The target is a YdhG-like domain-containing protein from [Clostridium] methylpentosum DSM 5476.

Target sequence: MNQIWNHLDQNQPPSPEAVSASVGSPLWDALCRFAEEQFGAKPLFEYSRCCVPGWNLKYKKAGRSLCTLYPMKGFFTALVVIGERERPETELILPTLTPYLQTLYRDTKTGMGQKWLMIEVREEAVLQDVKQLIAIRRGAPSLSRGKK

Starting binder sequence: SLEELKEEIFEEIEEAYKEARRRRKLSKEQADELEDIYEDIGQKVQFAKNAGQIREYLKEFKREIRKLAQ

Predicted structure:
């Protein structure tokens, strides 16, 4: 079924409802609720040519990006940045995450001390992994706060 | 090659970031914003498809850094 919203049209900013309908996955709605309800993060829709072109949904809290969600058809991609601040806790829990996440983490190159994890969320188990990674992002100390 | 360019640009970004952080005039909010800008440019360069995009992203990064300094 064709969607009425075109995520590639920068002149047509989305509504949350149009994006949800276009994605067509309850996992999308579940992640959005998690970010908003668990952390009070506000949705920010942005148009970008980077990574996956088109409109995306960014969640930020206290000046830090928690994740960027790229709408797809029937699934979505979640970008979660794991940097030096997140690495110790992430690697501690990594053996408990899905084999998909373990492989993705190992195979993602590090640039500027960061891993840009592009996570295809197609099943509930992967959604739970993403939730844990977002929680690590929210809890990691800011470098500006780390020393007095 | 494109990968070699990315590595060179990553070094330039890291130096600009360290310089901006070293300036102790940033408020806590500005320092947090600097971290977001740094992560954002790293993402854009990492996934850039050609040198033109990288150069455009670098210009955007420099503009954002200047805005922080007022």
């Amino acid at each position: 079924m064709n969607q009425i919203w075109n995520h590639l049209d920068q002149n047509q900013p989305p509504s949350p409802e149009a994006v949800s309908a276009s994605v067509g996955s309850p996992l999308w709605d579940a992640l959005c609720r998690f970010a908003e309800e668990q952390f009070g993060a506000k949705p920010l829709f942005e148009y970008s040519r980077c990574c996956v072109p088109g409109w995306n949904l960014k969640y930020k809290k206290a000046g830090r990006s928690l994740c960027t969600l790229y709408p797809m058809k029937g699934f979505f991609t979640a970008l979660v940045v794991i940097g030096e601040r997140e690495r110790p806790e992430t690697e501690l829990i990594l053996p408990t995450l899905t084999p998909y996440l373990q492989t993705l983490y190992r195979d993602t190159k590090t640039g500027m001390g960061q891993k840009w994890l592009m996570i295809e969320v197609r099943e509930e188990a992967v959604l739970q992994d993403v939730k844990q990674l977002i929680a690590i992002r929210r809890g990691a100390p800011s470098l500006s706060r780390g020393k007095k | 090659s494109l990968e070699e360019l990315k590595e060179e640009i990553f070094e330039e970004i890291e130096e600009a970031y360290k310089e901006a952080r070293r300036r102790r005039k940033l408020s806590k909010e500005q320092a947090d914003e600097l971290e977001d800008i740094y992560e954002d440019i790293g993402q854009k360069v990492q996934f850039a498809k050609n040198a033109g995009q990288i150069r455009e992203y670098l210009k955007e990064f420099k503009r954002e850094i200047r805005k922080l300094a007022q």

Nothing here has been measured: every structure and every outcome is a computed prediction.

Problem: What does K44L, in the binder's second helix, do to the starting design?

Solution: Predicted affinity is about the same. Lys44 rests against target Cys50, and leucine keeps that contact while adding target Arg49, to no evident benefit. The starting design remains the incumbent, the best so far.

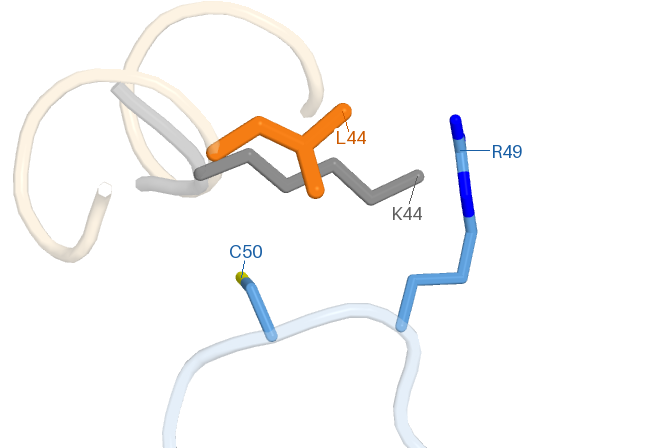
K44L beside target Arg49 and Cys50, with the old side chain gray, the new one orange and target residues blue. Only one of the repeated predictions is pictured each time, with dashes for its possible hydrogen bonds; the text goes by what most predictions agree on, which may be fewer bonds.

Problem: How does A31V, earlier in the same helix, fare?

Solution: The modelled interaction is essentially unchanged. Ala31 only grazes target Ser144, and valine finds no lasting partner, suggesting a peripheral position. The incumbent stays.

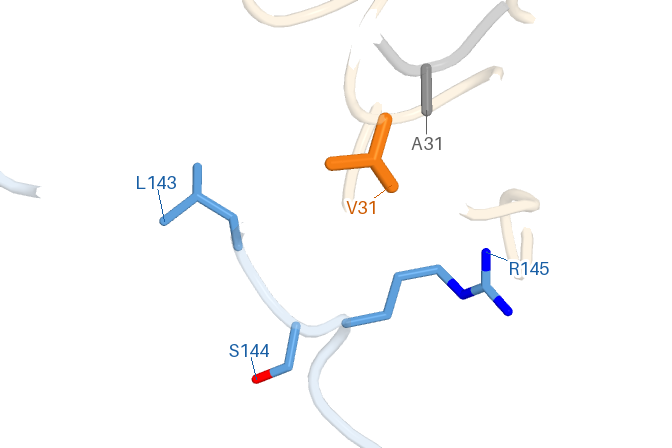
A31V with target Leu143, Ser144 and Arg145.

Problem: What happens when the second helix takes both E39G and F47Y?

Solution: The pair is expected to reduce affinity and is dropped. Glu39 forms salt bridges with target Arg64, Arg85 and Arg137, while Phe47 lies against target Cys51, Trp116 and Met118. Glycine removes the charge and tends to loosen helices, and tyrosine adds a polar hydroxyl. Either could matter, but the design has no reliable placement on the target.

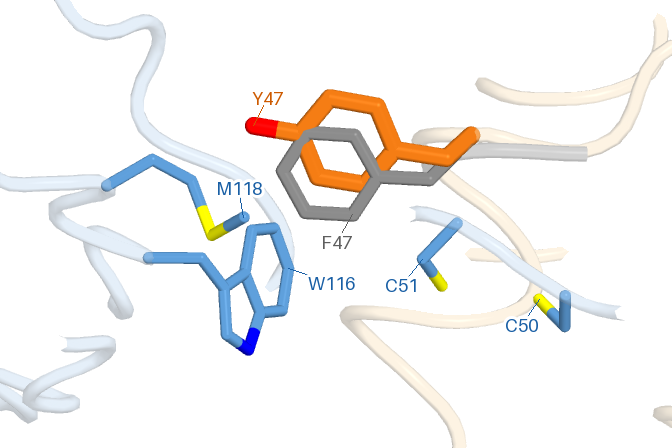
F47Y with target Cys50, Cys51, Trp116 and Met118.

Problem: What about F47L together with Y57F, in the third helix?

Solution: Predicted affinity is lower, so the incumbent stands. Tyr57 merely brushes target Cys50, which makes the loss of the well-packed Phe47 ring the likelier cause. Without a dependable model of the complex, that remains a guess.

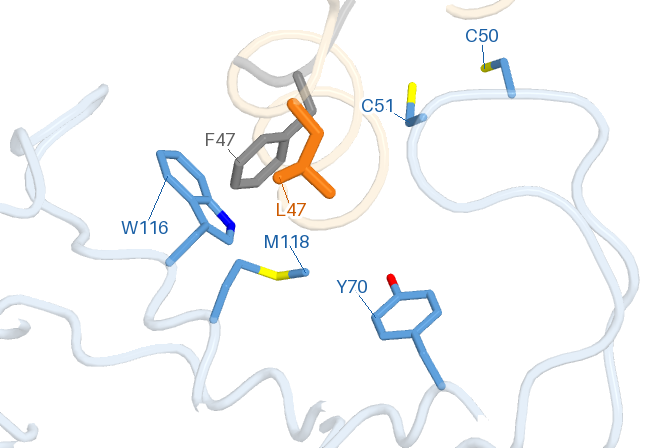
F47L with target Cys50, Cys51, Tyr70, Trp116 and Met118.

Problem: How do Y38F and Q46M, both in the second helix, affect the design?

Solution: The modelled interaction gets stronger, making this the incumbent. Phe38 keeps the tyrosine's contact with target Met112 and adds target Gln114. Met46 keeps the glutamine's contact with target Trp116 and adds target Lys109. Less polar side chains plausibly suit these surfaces, though neither substitution can be credited alone.

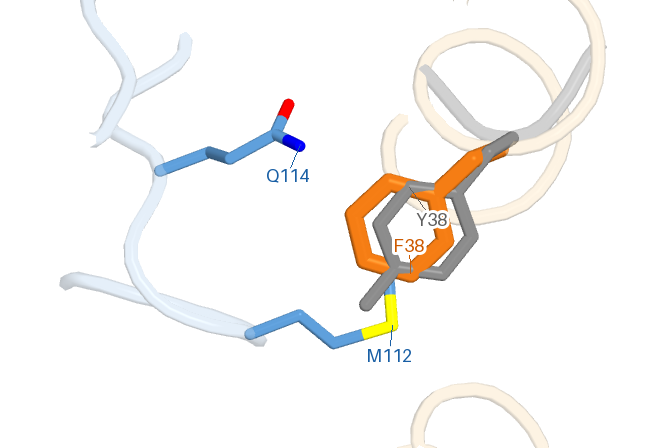
Y38F with target Met112 and Gln114.

Problem: What does F47L do on its own?

Solution: It is predicted to diminish binding and is not kept. Leucine still touches target Cys51 but loses target Trp116 and Met118. The binder shifts, and its Gln43 leaves target Cys51. New contacts, including a salt bridge from binder Asp40 to target Lys58, apparently cannot replace the broad aromatic ring.

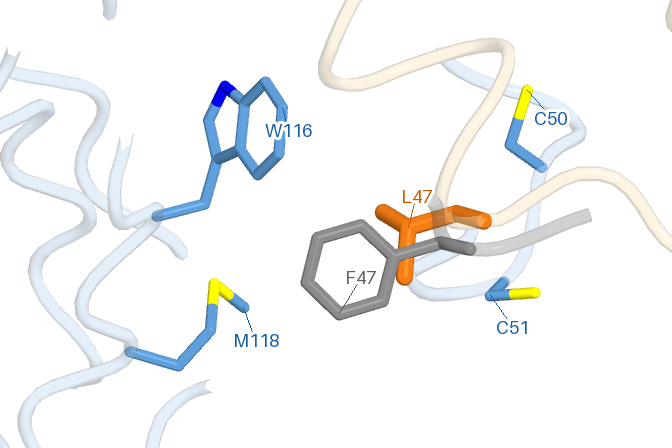
F47L with target Cys50, Cys51, Trp116 and Met118.

Problem: What follows from D32I, in the second helix?

Solution: Predicted affinity is higher, and this design becomes the incumbent. Asp32 only skims target Ala62, Gly63 and Ser142, whereas isoleucine settles against Gly63. Glycine leaves the loop backbone exposed, and a nonpolar side chain may cover it at less cost than a charged one. The gain comes although binder Gln43 loses its hydrogen bond to target Tyr70.

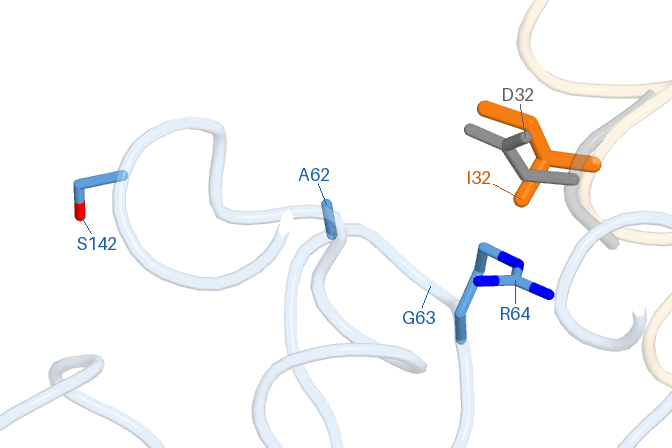
D32I with target Ala62, Gly63, Arg64 and Ser142.

Problem: How does the design respond to E35I and F47H, both in the second helix?

Solution: The modelled interaction gets much weaker, and both are discarded. In the incumbent, Glu35 lightly touches target Arg85, and Phe47 covers target Cys51, Trp116 and Met118. The smaller, more polar histidine may suit that patch poorly, and losing the acid may also hurt. No trustworthy binding arrangement emerges to settle it.

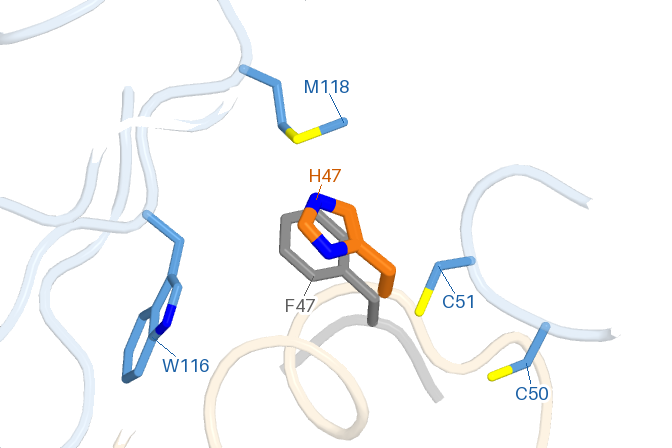
F47H with target Cys50, Cys51, Trp116 and Met118.

Problem: What is the effect of E39Y alone?

Solution: Predicted affinity is far lower, so the incumbent holds. The salt bridge to target Arg137 gives way to packing against target Gln114 and Arg137. A bulky ring seems ill suited to this polar site, even though binder Glu35 gains a salt bridge to target Arg64.

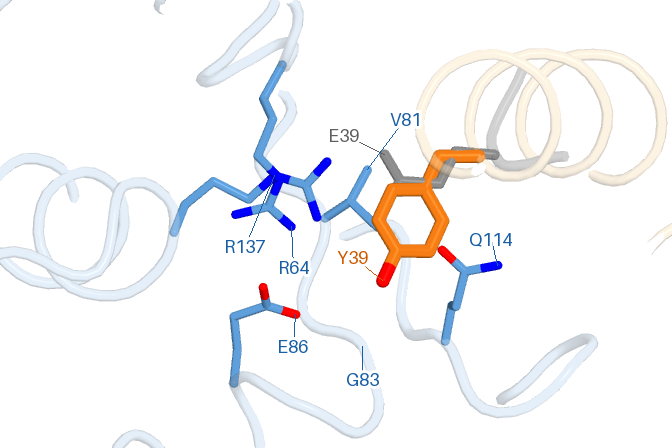
E39Y with target Arg64, Val81, Glu86, Gln114 and Arg137.

Problem: Where does F47D lead?

Solution: It is expected to reduce affinity sharply and is rejected. Phenylalanine's partners, target Cys51, Trp116 and Met118, are largely nonpolar and would probably offer a short, charged aspartate little return for shedding its water. The design cannot be placed with confidence.

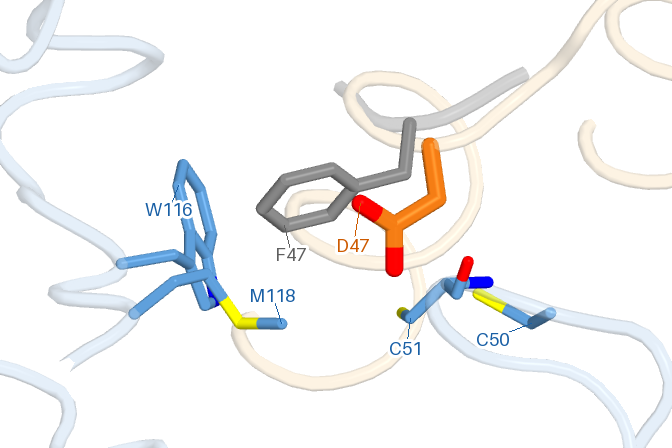
F47D laid onto the incumbent's pose, with target Cys50, Cys51, Trp116 and Met118.

Problem: What do E3D and I13R, in the first helix, bring?

Solution: Together they are predicted to diminish binding greatly, and neither is kept. Asp3 preserves the salt bridge to target Lys109, but Arg13 gives up isoleucine's packing on target Met112 and scarcely reaches target Gln114. The binder moves, and its Glu14 and Phe38 also lose Met112. Disruption around that methionine is the likely explanation.

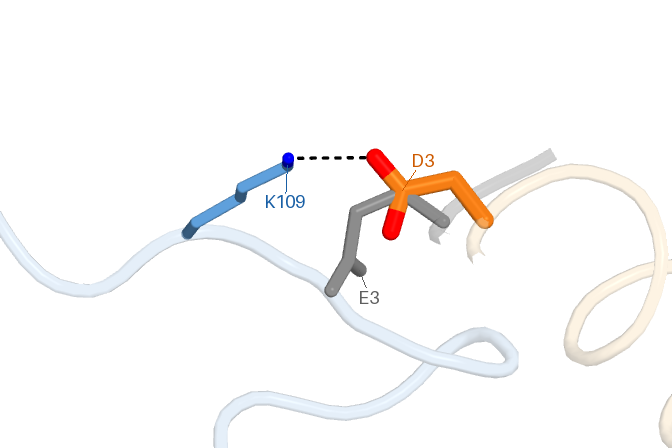
E3D with target Lys109, the old binder laid onto the new pose.

Problem: How does I9V in the first helix fare with Q43F in the second?

Solution: The pair is predicted to boost binding and joins the incumbent. Position 9 has no steady target contact before or after. Phe43 retains glutamine's contacts with target Cys51, Leu79 and Trp116 and adds Met118, which binder Phe47 relinquishes. Binder Glu39 also gains a backbone hydrogen bond with target Trp116. Better filling of the hydrophobic patch is a plausible cause, though Q43F is not tested alone.

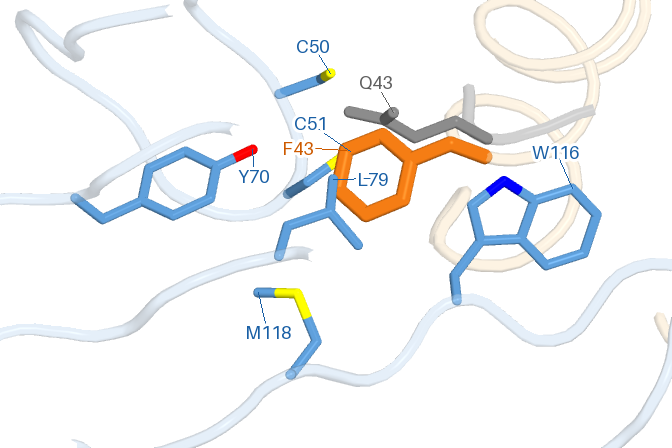
Q43F with target Cys51, Tyr70, Leu79, Trp116 and Met118.

Problem: What comes of combining F38L and M46F?

Solution: The modelled interaction gets weaker, leaving the incumbent in place. Leu38 still meets target Met112, and Phe46 still meets target Lys109 and Trp116, so the local contacts explain little. Binder Glu35 loses its salt bridges to target Arg64 and Arg85, which may contribute.

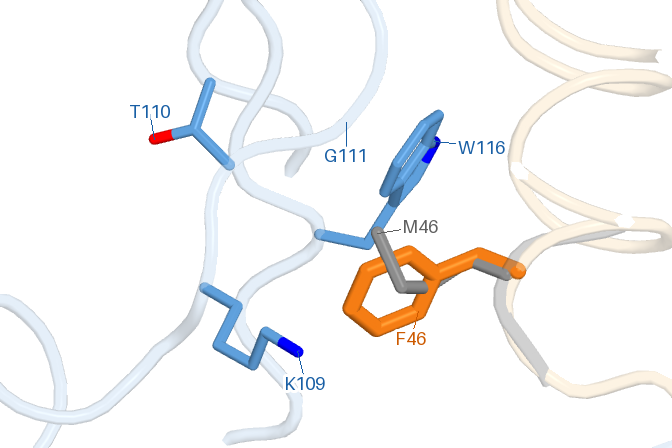
M46F with target Lys109, Thr110, Gly111 and Trp116.

Problem: What happens with I13K and E35A?

Solution: Predicted affinity is much lower, and the pair is dropped. Lysine puts a charge where Ile13 lies against target Met112, and alanine cannot form Glu35's salt bridges to target Arg64 and Arg85. Either could be responsible, and the binder's position is too uncertain to read new contacts.

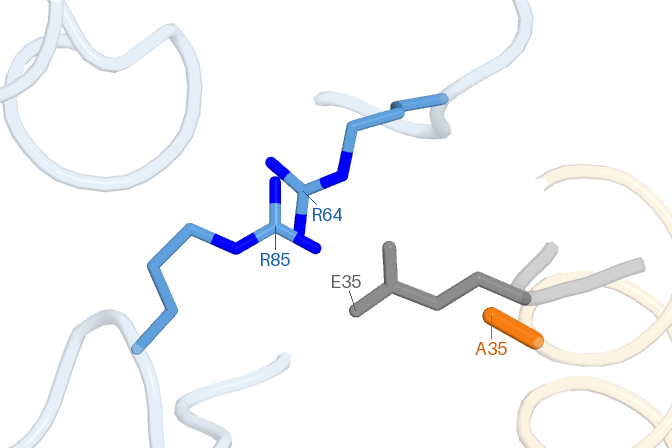
E35A with target Arg64 and Arg85.

Problem: How does K18N, in the first helix, do alongside E39Q?

Solution: This combination is expected to enhance affinity and becomes the incumbent. Neither residue at position 18 steadily touches the target. Glu39 pairs with target Arg64 and Arg137 but sits near the like charge of target Glu86. Gln39 instead hydrogen-bonds to target Gln114 and Arg137, keeping the Val81 contact and the backbone bond with Trp116. It may relieve repulsion while staying polar, although K18N could contribute too.

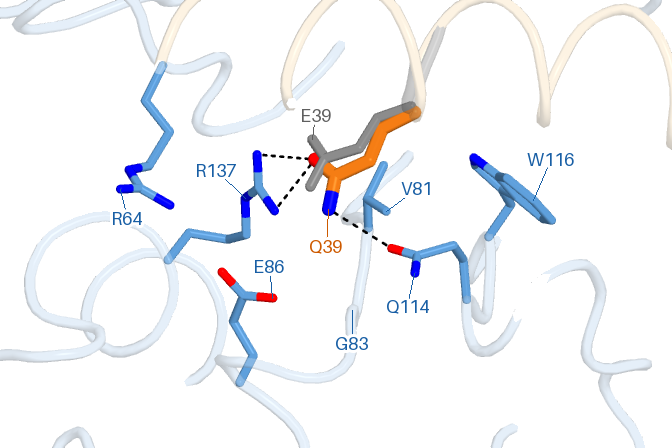
E39Q with target Arg64, Val81, Glu86, Gln114, Trp116 and Arg137.

Problem: What results from E14V, in the first helix, with I32T?

Solution: Predicted affinity is lower, and neither is kept. Val14 touches target Met112 as glutamate does, while Thr32 keeps target Gly63 and adds Arg64. These contacts do not explain the decline.

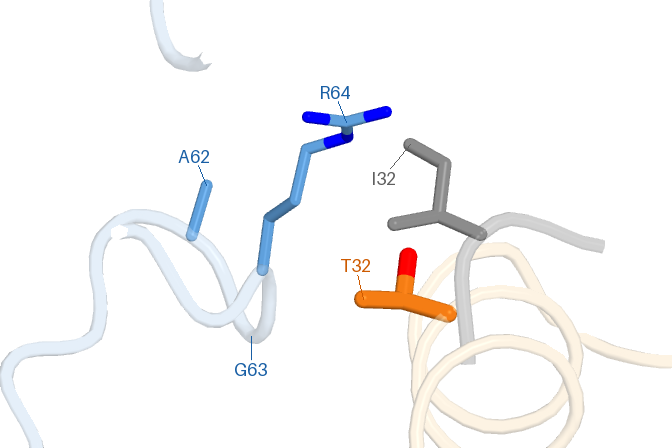
I32T with target Ala62, Gly63 and Arg64.

The best design overall carries I9V, K18N, D32I, Y38F, E39Q, Q43F and Q46M. Its interface is modelled with confidence, and its predicted affinity is far higher than the starting design's.

Final binder sequence: SLEELKEEVFEEIEEAYNEARRRRKLSKEQAIELEDIFQDIGFKVMFAKNAGQIREYLKEFKREIRKLAQ

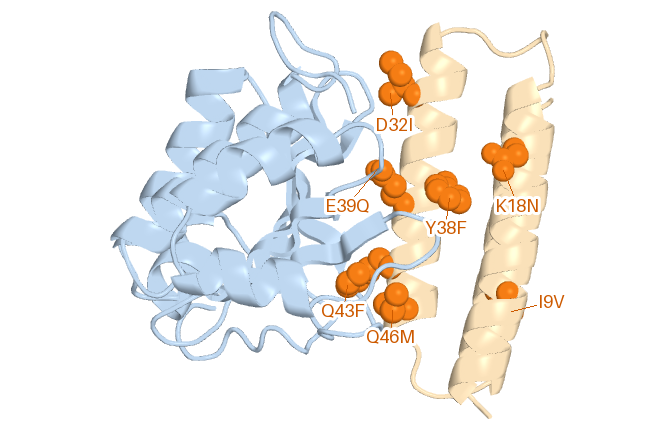
The final complex, with the target pale blue, the binder pale orange and side chains that differ from the start as orange spheres.

Against this target, the predictions favor a second helix with large nonpolar side chains. Binder Phe43 covers target Cys51, Leu79, Trp116 and Met118, with binder Met46 against target Lys109 and Trp116, and binder Ile32 on target Gly63. Binder Phe47 ends up packing only on target Cys51, but every design that replaces it, all made before Q43F, fares worse. Binder Phe10, Ile13, Glu14 and Phe38 gather around target Met112.

The favored polar contacts pair binder acids with target bases: Glu3 with Lys109, Glu35 with Arg64 and Arg85, Asp36 with Lys60, and Asp40 with Lys58. Binder position 39, near both target Arg137 and Glu86, appears to suit neutral, hydrogen-bonding glutamine. The predictions argue against leucine or aspartate at binder position 47 and tyrosine at 39. Less certainly, since these come in paired substitutions, they also disfavor a positive charge at 13 and removal of the acid at 35.